# Sequence variants of a minibinder against a YCII-related protein

The target was a bacterial YCII-related domain-containing protein. Its modelled binding site comprised one face of a helix, neighbouring strands and a loop bearing both hydrophobic and acidic residues.

Target sequence: MITYLTKNHNPYFLYFIVPFIFFLNGAVHGQNSSFDKGLANELGADQYGMKKYVMALLYAGENQNLSQEEKVRLQKEHLKNIQKLATEGKLVLAGPFMDDKALRGIYIFDVPTIEEAEALTATDPAIQARSLKMELKPWYGSAALLRVNKVHEKIAQKQP

Starting minibinder, 63 residues: GYTEYEKELIELAKMALENIGKFDPKIKKLYEELEEALDNDDDDKAVEIAEYGFDKYQGFVMF

In silico complex, binder last:
């Protein structure tokens, strides 16, 4: 049938509308075969698979009166505090920069506000002594980060 | 032997030098020198290397 010849059934109109409708319906109803609604809800993911965190940028602290012995002791106490936060699920990612600059590394905390992240670190002896300093930033990232520590346990032969 | 400070210093320096040495041959050599000093019970040399490593690479150790 030459579709443009049917006056009450405009075939070009039908062709343009039908592909558009199928594309929208397919995208809405079934085109994301990888999407796992249960996992997205479990991790608190938004429609883009993302959530809000607080990122800490870690710098050398401003206290220049600390001896090397004091810095060593404070670092050991800091590591204990950080390990506790990771075990509690509050610290979901940590890593040092490898360029040995004033900006030493990042943490990502699973809390919704700067104030809550401040509360997590307020009792850290290295922060209290100003041996380390954190700049806290609200950060938008993948909710999948909440699974990093569990997966890391399966792929690390040794714990640092 | 080592003081408590020296034990903690060596532990921190050893961890940092080993891990970062995987990516930097100069740091790997320093780690190997620390391990050799420890294996030889050369306490003064081990502390010297650990103090240098801790001070030089503070960004990796104090994180």
């Amino acid at each position: 049938m030459i579709t443009y010849l049917t006056k009450n059934h405009n075939p070009y109109f039908l062709y343009f509308i039908v592909p558009f409708i199928f594309f929208l319906n397919g995208a809405v109803h079934g085109q994301n075969s990888s999407f796992d609604k249960g996992l997205a809800n479990e991790l608190g993911a938004d429609q883009y698979g993302m959530k809000k965190y607080v990122m800490a940028l870690l710098y050398a602290g401003e206290n220049q009166n600390l001896s090397q012995e004091e810095k060593v002791r404070l670092q050991k106490e800091h590591l204990k505090n950080i390990q506790k936060l990771a075990t509690e699920g509050k610290l979901v990612l940590a890593g040092p920069f490898m360029d040995d600059k004033a900006l030493r590394g990042i943490y990502i905390f699973d809390v919704p506000t700067i104030e809550e992240a401040e509360a997590l670190t307020a009792t850290d002896p290295a922060i209290q002594a100003r041996s380390l300093k954190m700049e806290l930033k609200p950060w938008y990232g993948s909710a999948a980060l909440l699974r990093v520590n569990k997966v890391h346990e399966k792929i690390a032969q040794k714990q640092p | 032997g080592y003081t408590e400070y020296e034990k903690e210093l060596i532990e921190l320096a050893k961890m940092a030098l080993e891990n970062i040495g995987k990516f930097d041959p100069k740091i790997k050599k320093l780690y190997e020198e620390l391990e050799e000093a420890l294996d030889n019970d050369d306490d003064d040399k081990a502390v010297e290397i650990a103090e240098y490593g801790f001070d030089k690479y503070q960004g990796f150790v104090m994180f």

All structures and mutation effects were computed by structure prediction, and none was measured. Each variant was compared with the parent sequence, meaning the best design up to that point.

## Leu9→Pro/Glu11→Asp

Both mutations lay in binder helix 1, whose contacts were unknown because the starting design could not be placed reliably on the target. The variant was predicted to underperform the parent sequence. Its placement was also uncertain, though proline, lacking a backbone amide hydrogen, may have disrupted the helix.

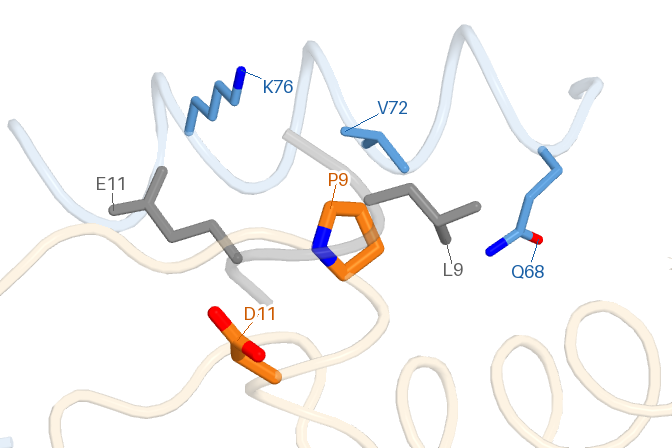
Leu9→Pro/Glu11→Asp, with old side chains in gray, new ones in orange, and target Gln68, Val72 and Lys76 in blue. Only one of the repeated predictions is pictured each time, with dashes for its possible hydrogen bonds; the text follows the consensus of the predictions, so the two can differ.

## Phe60→Tyr

This mutation added a hydroxyl to a ring in binder helix 3 that had no assignable partners. Predicted affinity was maintained. The binding mode stayed unresolved, and the mutation was left out.

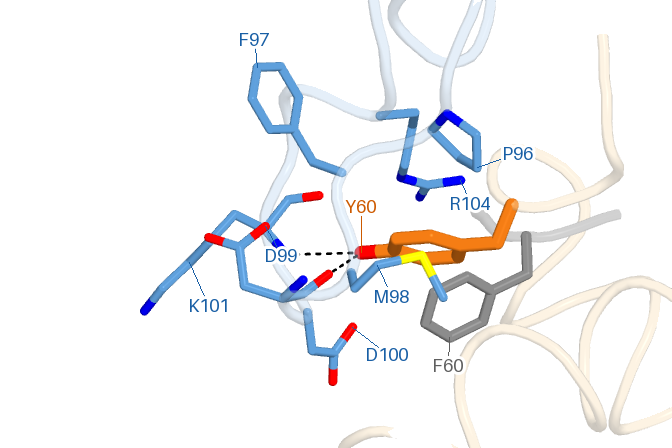
Phe60→Tyr with target Phe97, Met98 and Asp100.

## Phe54→Gln

Another aromatic residue of helix 3, also without defined contacts, became a polar amide. This variant was expected to bind worse. No reliable complex emerged, but the loss of hydrophobic surface was a plausible cause.

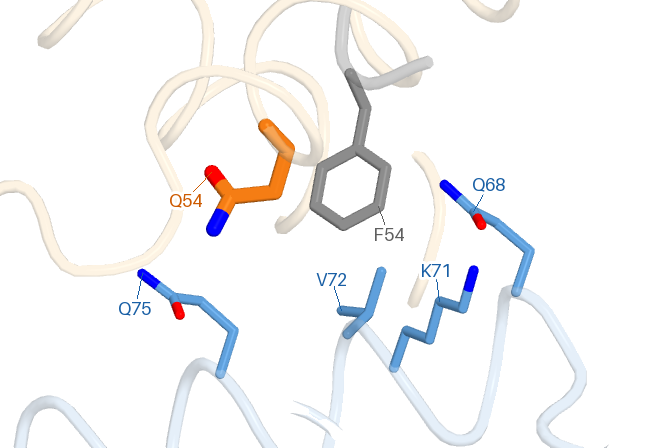
Phe54→Gln with target Gln68, Lys71, Val72 and Gln75.

## Glu11→Asp

Binder Glu11 was shortened on its own, keeping its charge. The variant performed like the parent sequence in the prediction. Although contacts remained unknown, this pointed to proline as the likelier problem in the earlier pair.

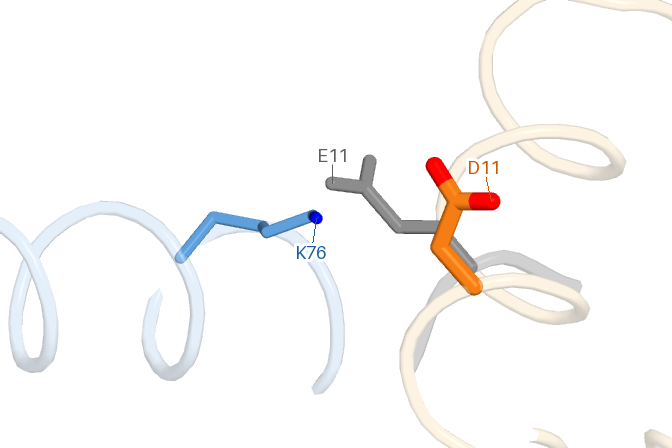
Glu11→Asp with target Lys76.

## Gln58→Trp

A bulky indole replaced the glutamine amide in helix 3. Computed affinity stayed about level, and the extra aromatic surface did not settle the binder's position.

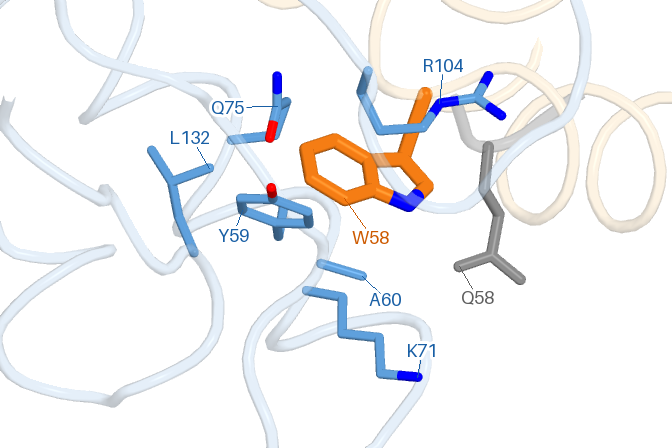
Gln58→Trp with target Lys71, Gln75 and Arg104.

## Gly59→Ala

The next binder residue gained a methyl group. The variant was predicted to bind about as well as before. Alanine generally favors helices more than glycine does, but the complex remained ill defined.

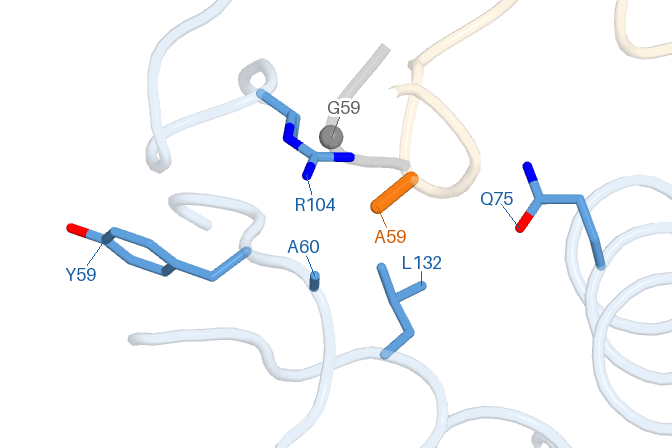
Gly59→Ala, with the old binder overlaid on the new pose, near target Gln75 and Arg104.

## Glu35→Gln

This mutation removed a negative charge from binder helix 2. The modelled variant matched the parent sequence, again without a dependable placement.

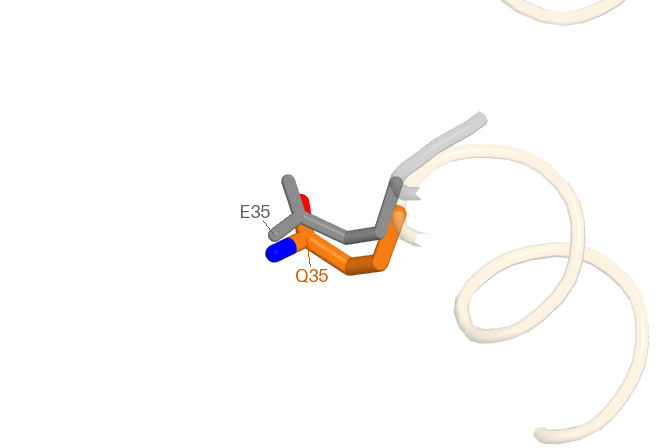
Glu35→Gln, with no target residue near enough to draw.

## Asp55→His

Asp55 in binder helix 3, whose partners were unknown, exchanged its carboxylate for an imidazole. Predicted affinity decreased. There were no trustworthy contacts to explain why.

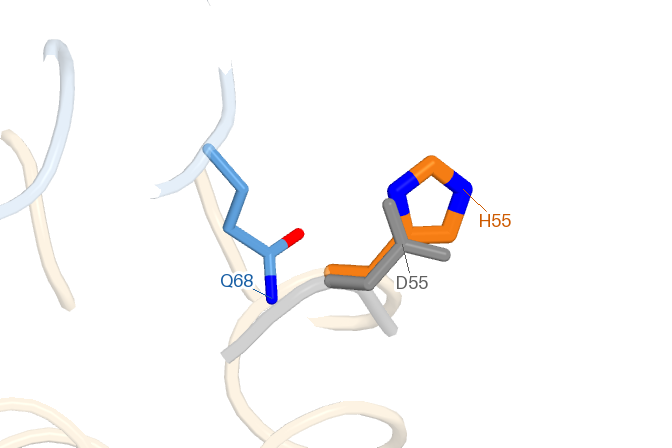
Asp55→His with target Gln68.

## Asp55→Ser

The same aspartate became a small, neutral serine. Expected binding was about the same, and the placement still uncertain. Since both replacements removed the charge, histidine's penalty more likely came from its size or ring chemistry.

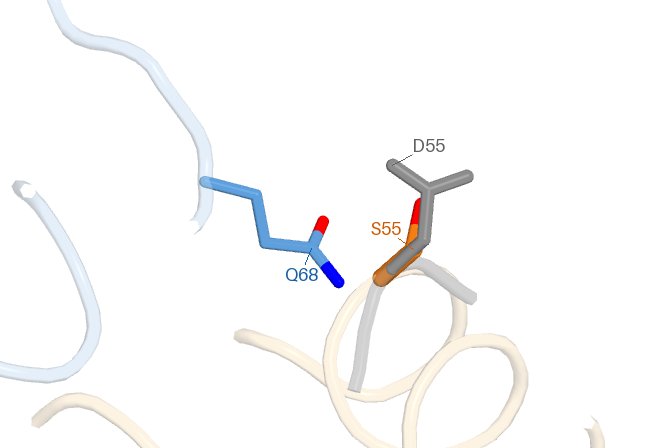
Asp55→Ser with target Gln68.

## Glu8→Asp

Glu8 in binder helix 1, with no established contacts, was shortened by one methylene. The variant was predicted to outperform the starting design and became the parent sequence.

The binder now adopted a defined position, with Asp8 resting against target Lys76 and forming a salt bridge to it. Both acids carry the same charge, so the benefit probably came from geometry: a shorter, less flexible side chain may have presented its carboxylate better.

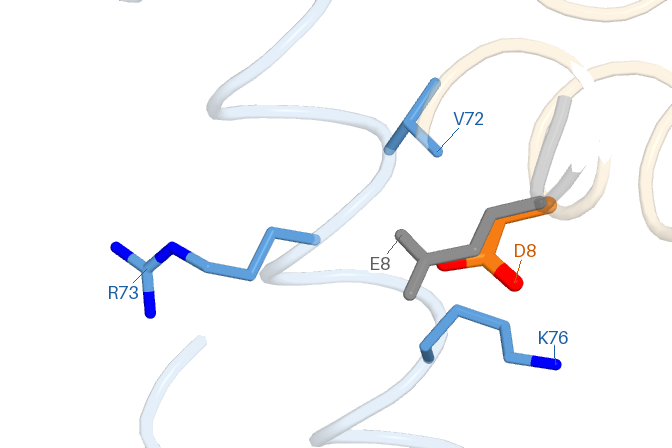
Glu8→Asp with target Val72, Arg73 and Lys76.

## Glu51→Lys/Phe60→Tyr

In binder helix 3, Glu51 only grazed target Gln68, while Phe60 lay against target Pro96 and Met98. With both mutated, computed affinity increased, and the pair was carried forward.

Lys51 packed against target Gln68 and made a backbone hydrogen bond with it, and Tyr60 contacted target Phe97 and Met98. Elsewhere, binder Tyr5 and Gln58 gained hydrogen bonds to target Gln68 and Gln75, respectively, and binder Met62 reached target Leu58. The interface seemed to fit more closely overall, but neither mutation was tested alone in this background.

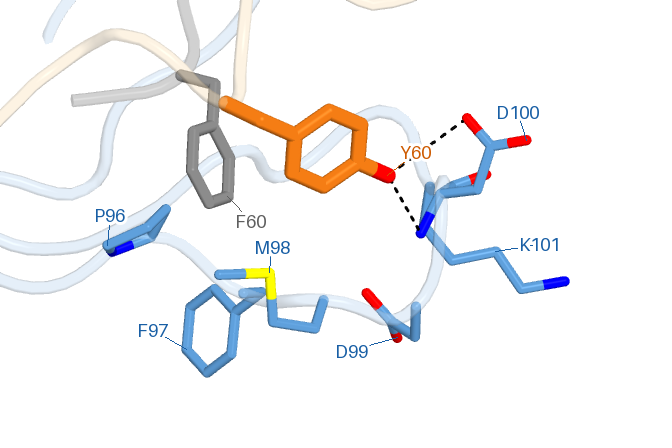
Phe60→Tyr with target Pro96, Phe97 and Met98.

## Phe23→Tyr/Met62→Tyr

Phe23 in binder helix 1 touched target Met98. Met62, in the binder's terminal loop, nestled among target Leu58, Gly95, Pro96, Gly105 and Tyr107. The double variant was predicted to bind worse.

Tyr23 still touched target Met98, but Tyr62 lay against target Leu79 instead, and the binder shifted. Its Tyr60 lost target Met98, while its Asp55 gained hydrogen bonds to target Gln68 and Arg104. A rigid ring may have fitted poorly where flexible methionine had sat, although the two mutations were not separated.

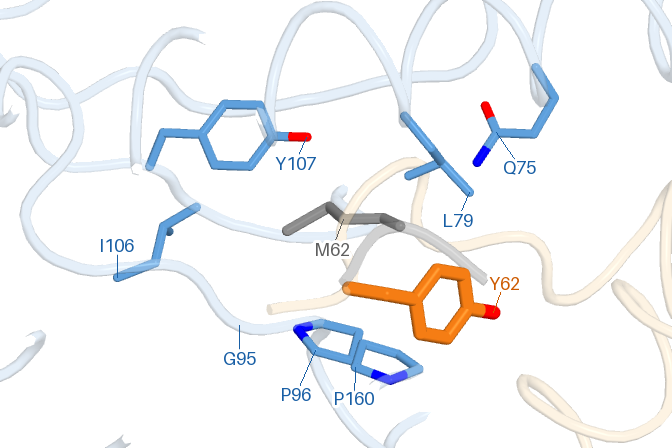
Met62→Tyr with target Leu79, Gly95, Pro96 and Tyr107.

## Tyr60→Phe

Binder Tyr60, lying against target Phe97 and Met98, lost its hydroxyl. The variant performed like the parent sequence in the model, so tyrosine stayed.

Phe60 kept both contacts and also touched target Asp100. The hydroxyl thus appeared dispensable, suggesting that Lys51 had supplied most of the earlier pair's benefit.

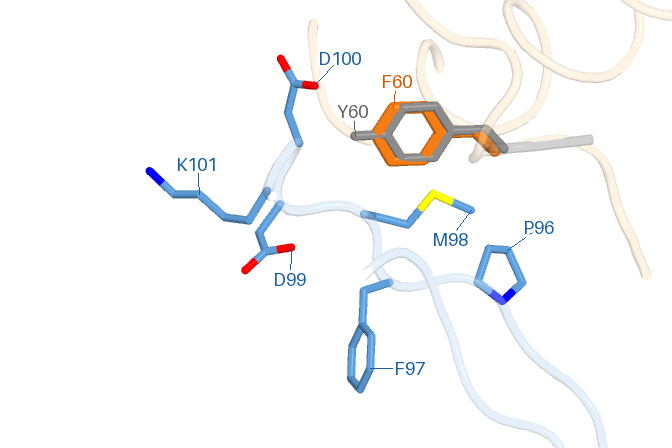
Tyr60→Phe with target Phe97, Met98 and Asp100.

## Ile20→Gly

Ile20 in binder helix 1 pressed against target Met98, and this mutation removed its side chain. Predicted affinity increased greatly, and the variant became the parent sequence.

Gly20 hardly reached target Met98, but helix 3 gained interactions. Binder Lys56 formed a salt bridge with target Asp100, binder Gln58 met target Arg104, and binder Tyr60 hydrogen-bonded to the backbone of target Met98. The branched isoleucine may have held the target loop away, so that giving up one contact allowed several others.

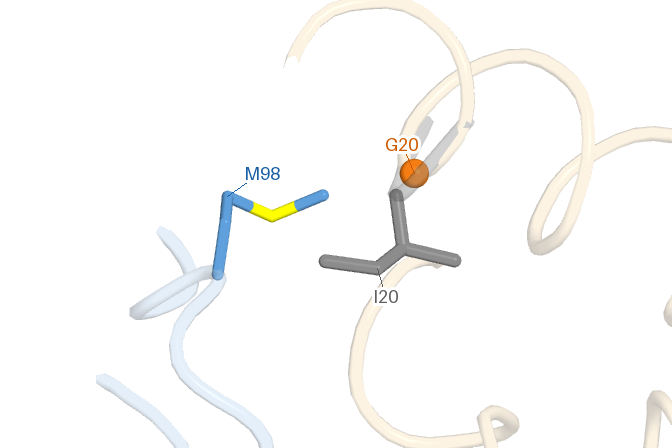
Ile20→Gly with target Met98.

## Tyr5→Ile

Tyr5, early in binder helix 1, hydrogen-bonded to target Gln68 and lay across target Glu69 and Val72. The isoleucine variant was expected to bind worse.

Of those partners, Ile5 kept only Glu69. The shorter aliphatic side chain could not supply the hydrogen bond and apparently covered less of the target helix.

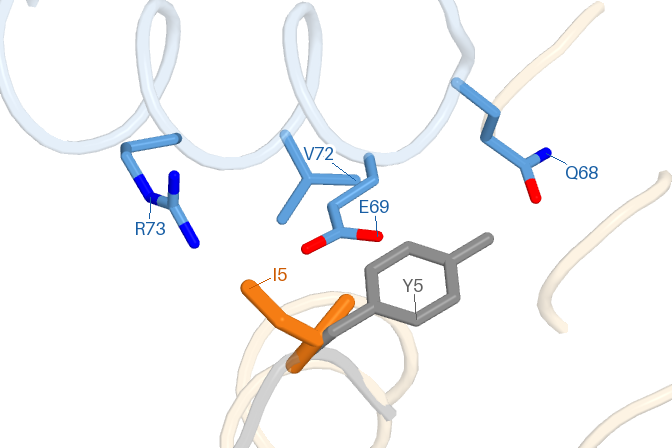
Tyr5→Ile with target Gln68, Glu69 and Val72.

## Phe54→Tyr/Tyr60→Phe

Binder Phe54 sat against target Gln68, Lys71, Val72 and Gln75. Binder Tyr60 contacted target Met98 and Asp100 and hydrogen-bonded to their backbones. The variant was predicted to match the parent sequence, which was retained.

Tyr54 kept the packing and added hydrogen bonds to target Gln75 and the Lys71 backbone. Phe60 kept its packing without the hydrogen bonds, and binder Phe63 lost target Gly95 and Pro96. Gains and losses may have cancelled, or neither hydroxyl mattered much.

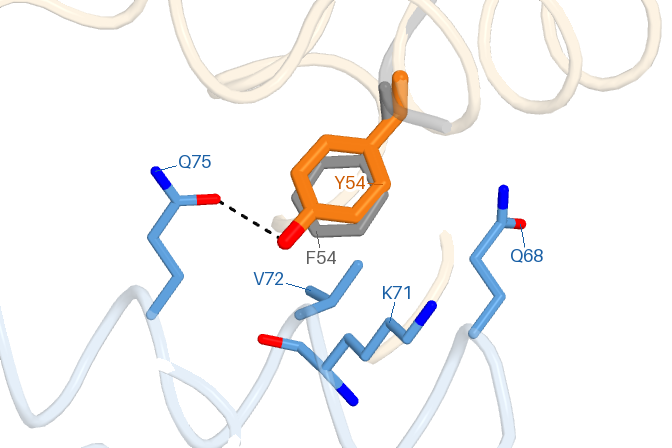
Phe54→Tyr with target Gln68, Lys71, Val72 and Gln75.

## Tyr5→Leu

Leucine replaced the binder tyrosine that engaged target Gln68, Glu69 and Val72. Computed affinity decreased.

Leu5 preserved packing with target Glu69 and Val72 but lacked the bond to Gln68, and binder Glu11 and Leu12 lost their contacts with target Lys76. Both aliphatic replacements fared worse, suggesting that this position benefited from tyrosine's hydroxyl, its ring or both.

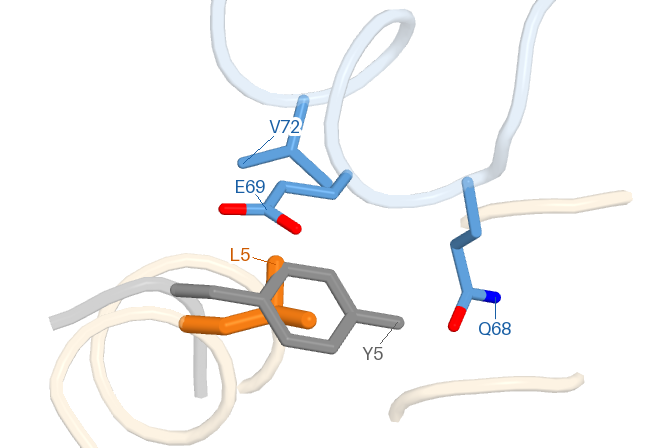
Tyr5→Leu with target Gln68, Glu69 and Val72.

## Tyr60→Lys

Binder Tyr60, which held target Met98 and Asp100 through packing and hydrogen bonds, became a flexible cation. The variant was predicted to bind about equally well and was not adopted.

Lys60 lay along target Met98, hydrogen-bonded to the Met98 and Asp99 backbones, and formed a salt bridge with Asp100. However, binder Lys56 lost its own bridge to that aspartate, and binder Asp24 brought a like charge close to it. One salt bridge seemed simply to have replaced another.

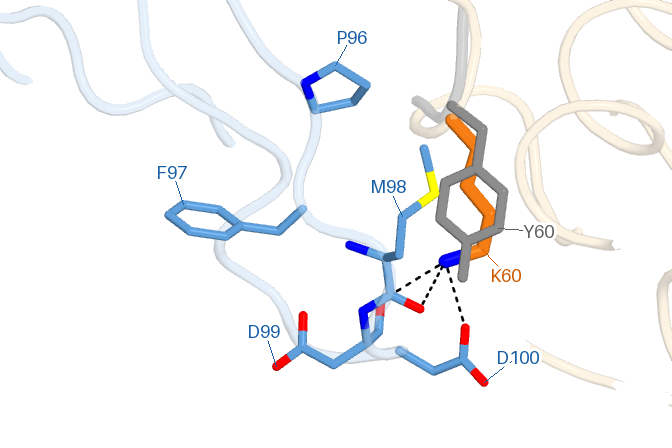
Tyr60→Lys with target Met98, Asp99 and Asp100.

## Phe54→Tyr

Binder Phe54, seated among target Gln68, Lys71, Val72 and Gln75, was now changed to tyrosine alone. The modelled variant performed like the parent sequence, so phenylalanine stayed.

Tyr54 again added hydrogen bonds to target Gln75 and the Lys71 backbone. Polar groups must shed water to pair at an interface, so these bonds may only have repaid that cost.

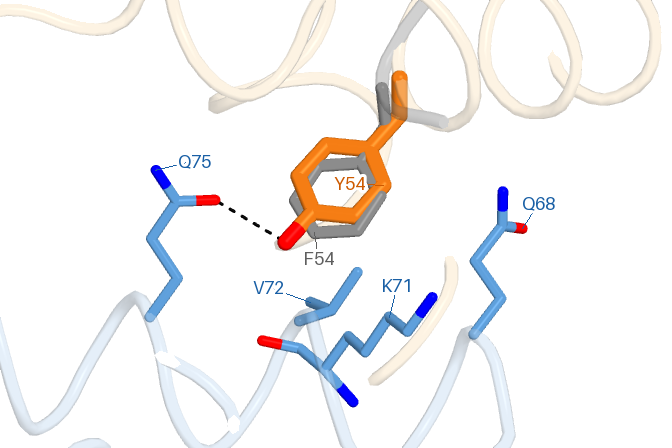
Phe54→Tyr alone, with target Gln68, Lys71, Val72 and Gln75.

## The best design and what the predictions favored

The best design carried Glu8→Asp/Ile20→Gly/Glu51→Lys/Phe60→Tyr. It had a confidently modelled interface and was predicted to bind far better than the start.

Final sequence: GYTEYEKDLIELAKMALENGGKFDPKIKKLYEELEEALDNDDDDKAVEIAKYGFDKYQGYVMF

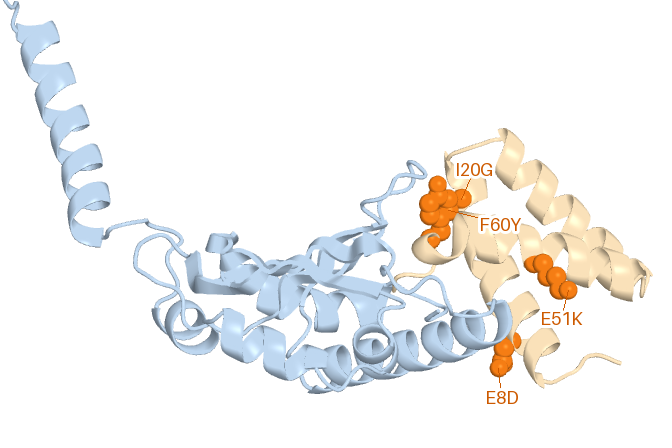
The whole final complex, with the target in pale blue, the binder in pale orange and side chains that differ from the start as orange spheres.

Along the target helix, the predictions favored aromatic and aliphatic packing edged by polar contacts. Binder Tyr5 and Lys51 engaged target Gln68, while binder Leu9, Leu12 and Phe54 covered target Val72, with tyrosine serving equally at position 54. Target Lys76 paired with acids at binder positions 8 and 11, and aspartate was preferred at 8.

At the target loop, the predictions favored room at binder position 20, where glycine far outdid isoleucine. Binder Phe23 and Tyr60 contacted target Met98, and binder Lys56 paired with target Asp100. Position 60 also tolerated phenylalanine or lysine. Binder Gln58 linked target Gln75 and Arg104, and in the binder's hydrophobic tail, Val61 met target Leu79 and Phe63 covered target Ala94 to Pro96.

The predictions disfavored isoleucine or leucine at binder position 5, glutamine at 54 and histidine at 55, as well as the pairs containing Pro9 or Tyr62. Extra hydrogen bonds or salt bridges did not by themselves ensure better predicted binding, so each is best weighed against what the rest of the interface gives up.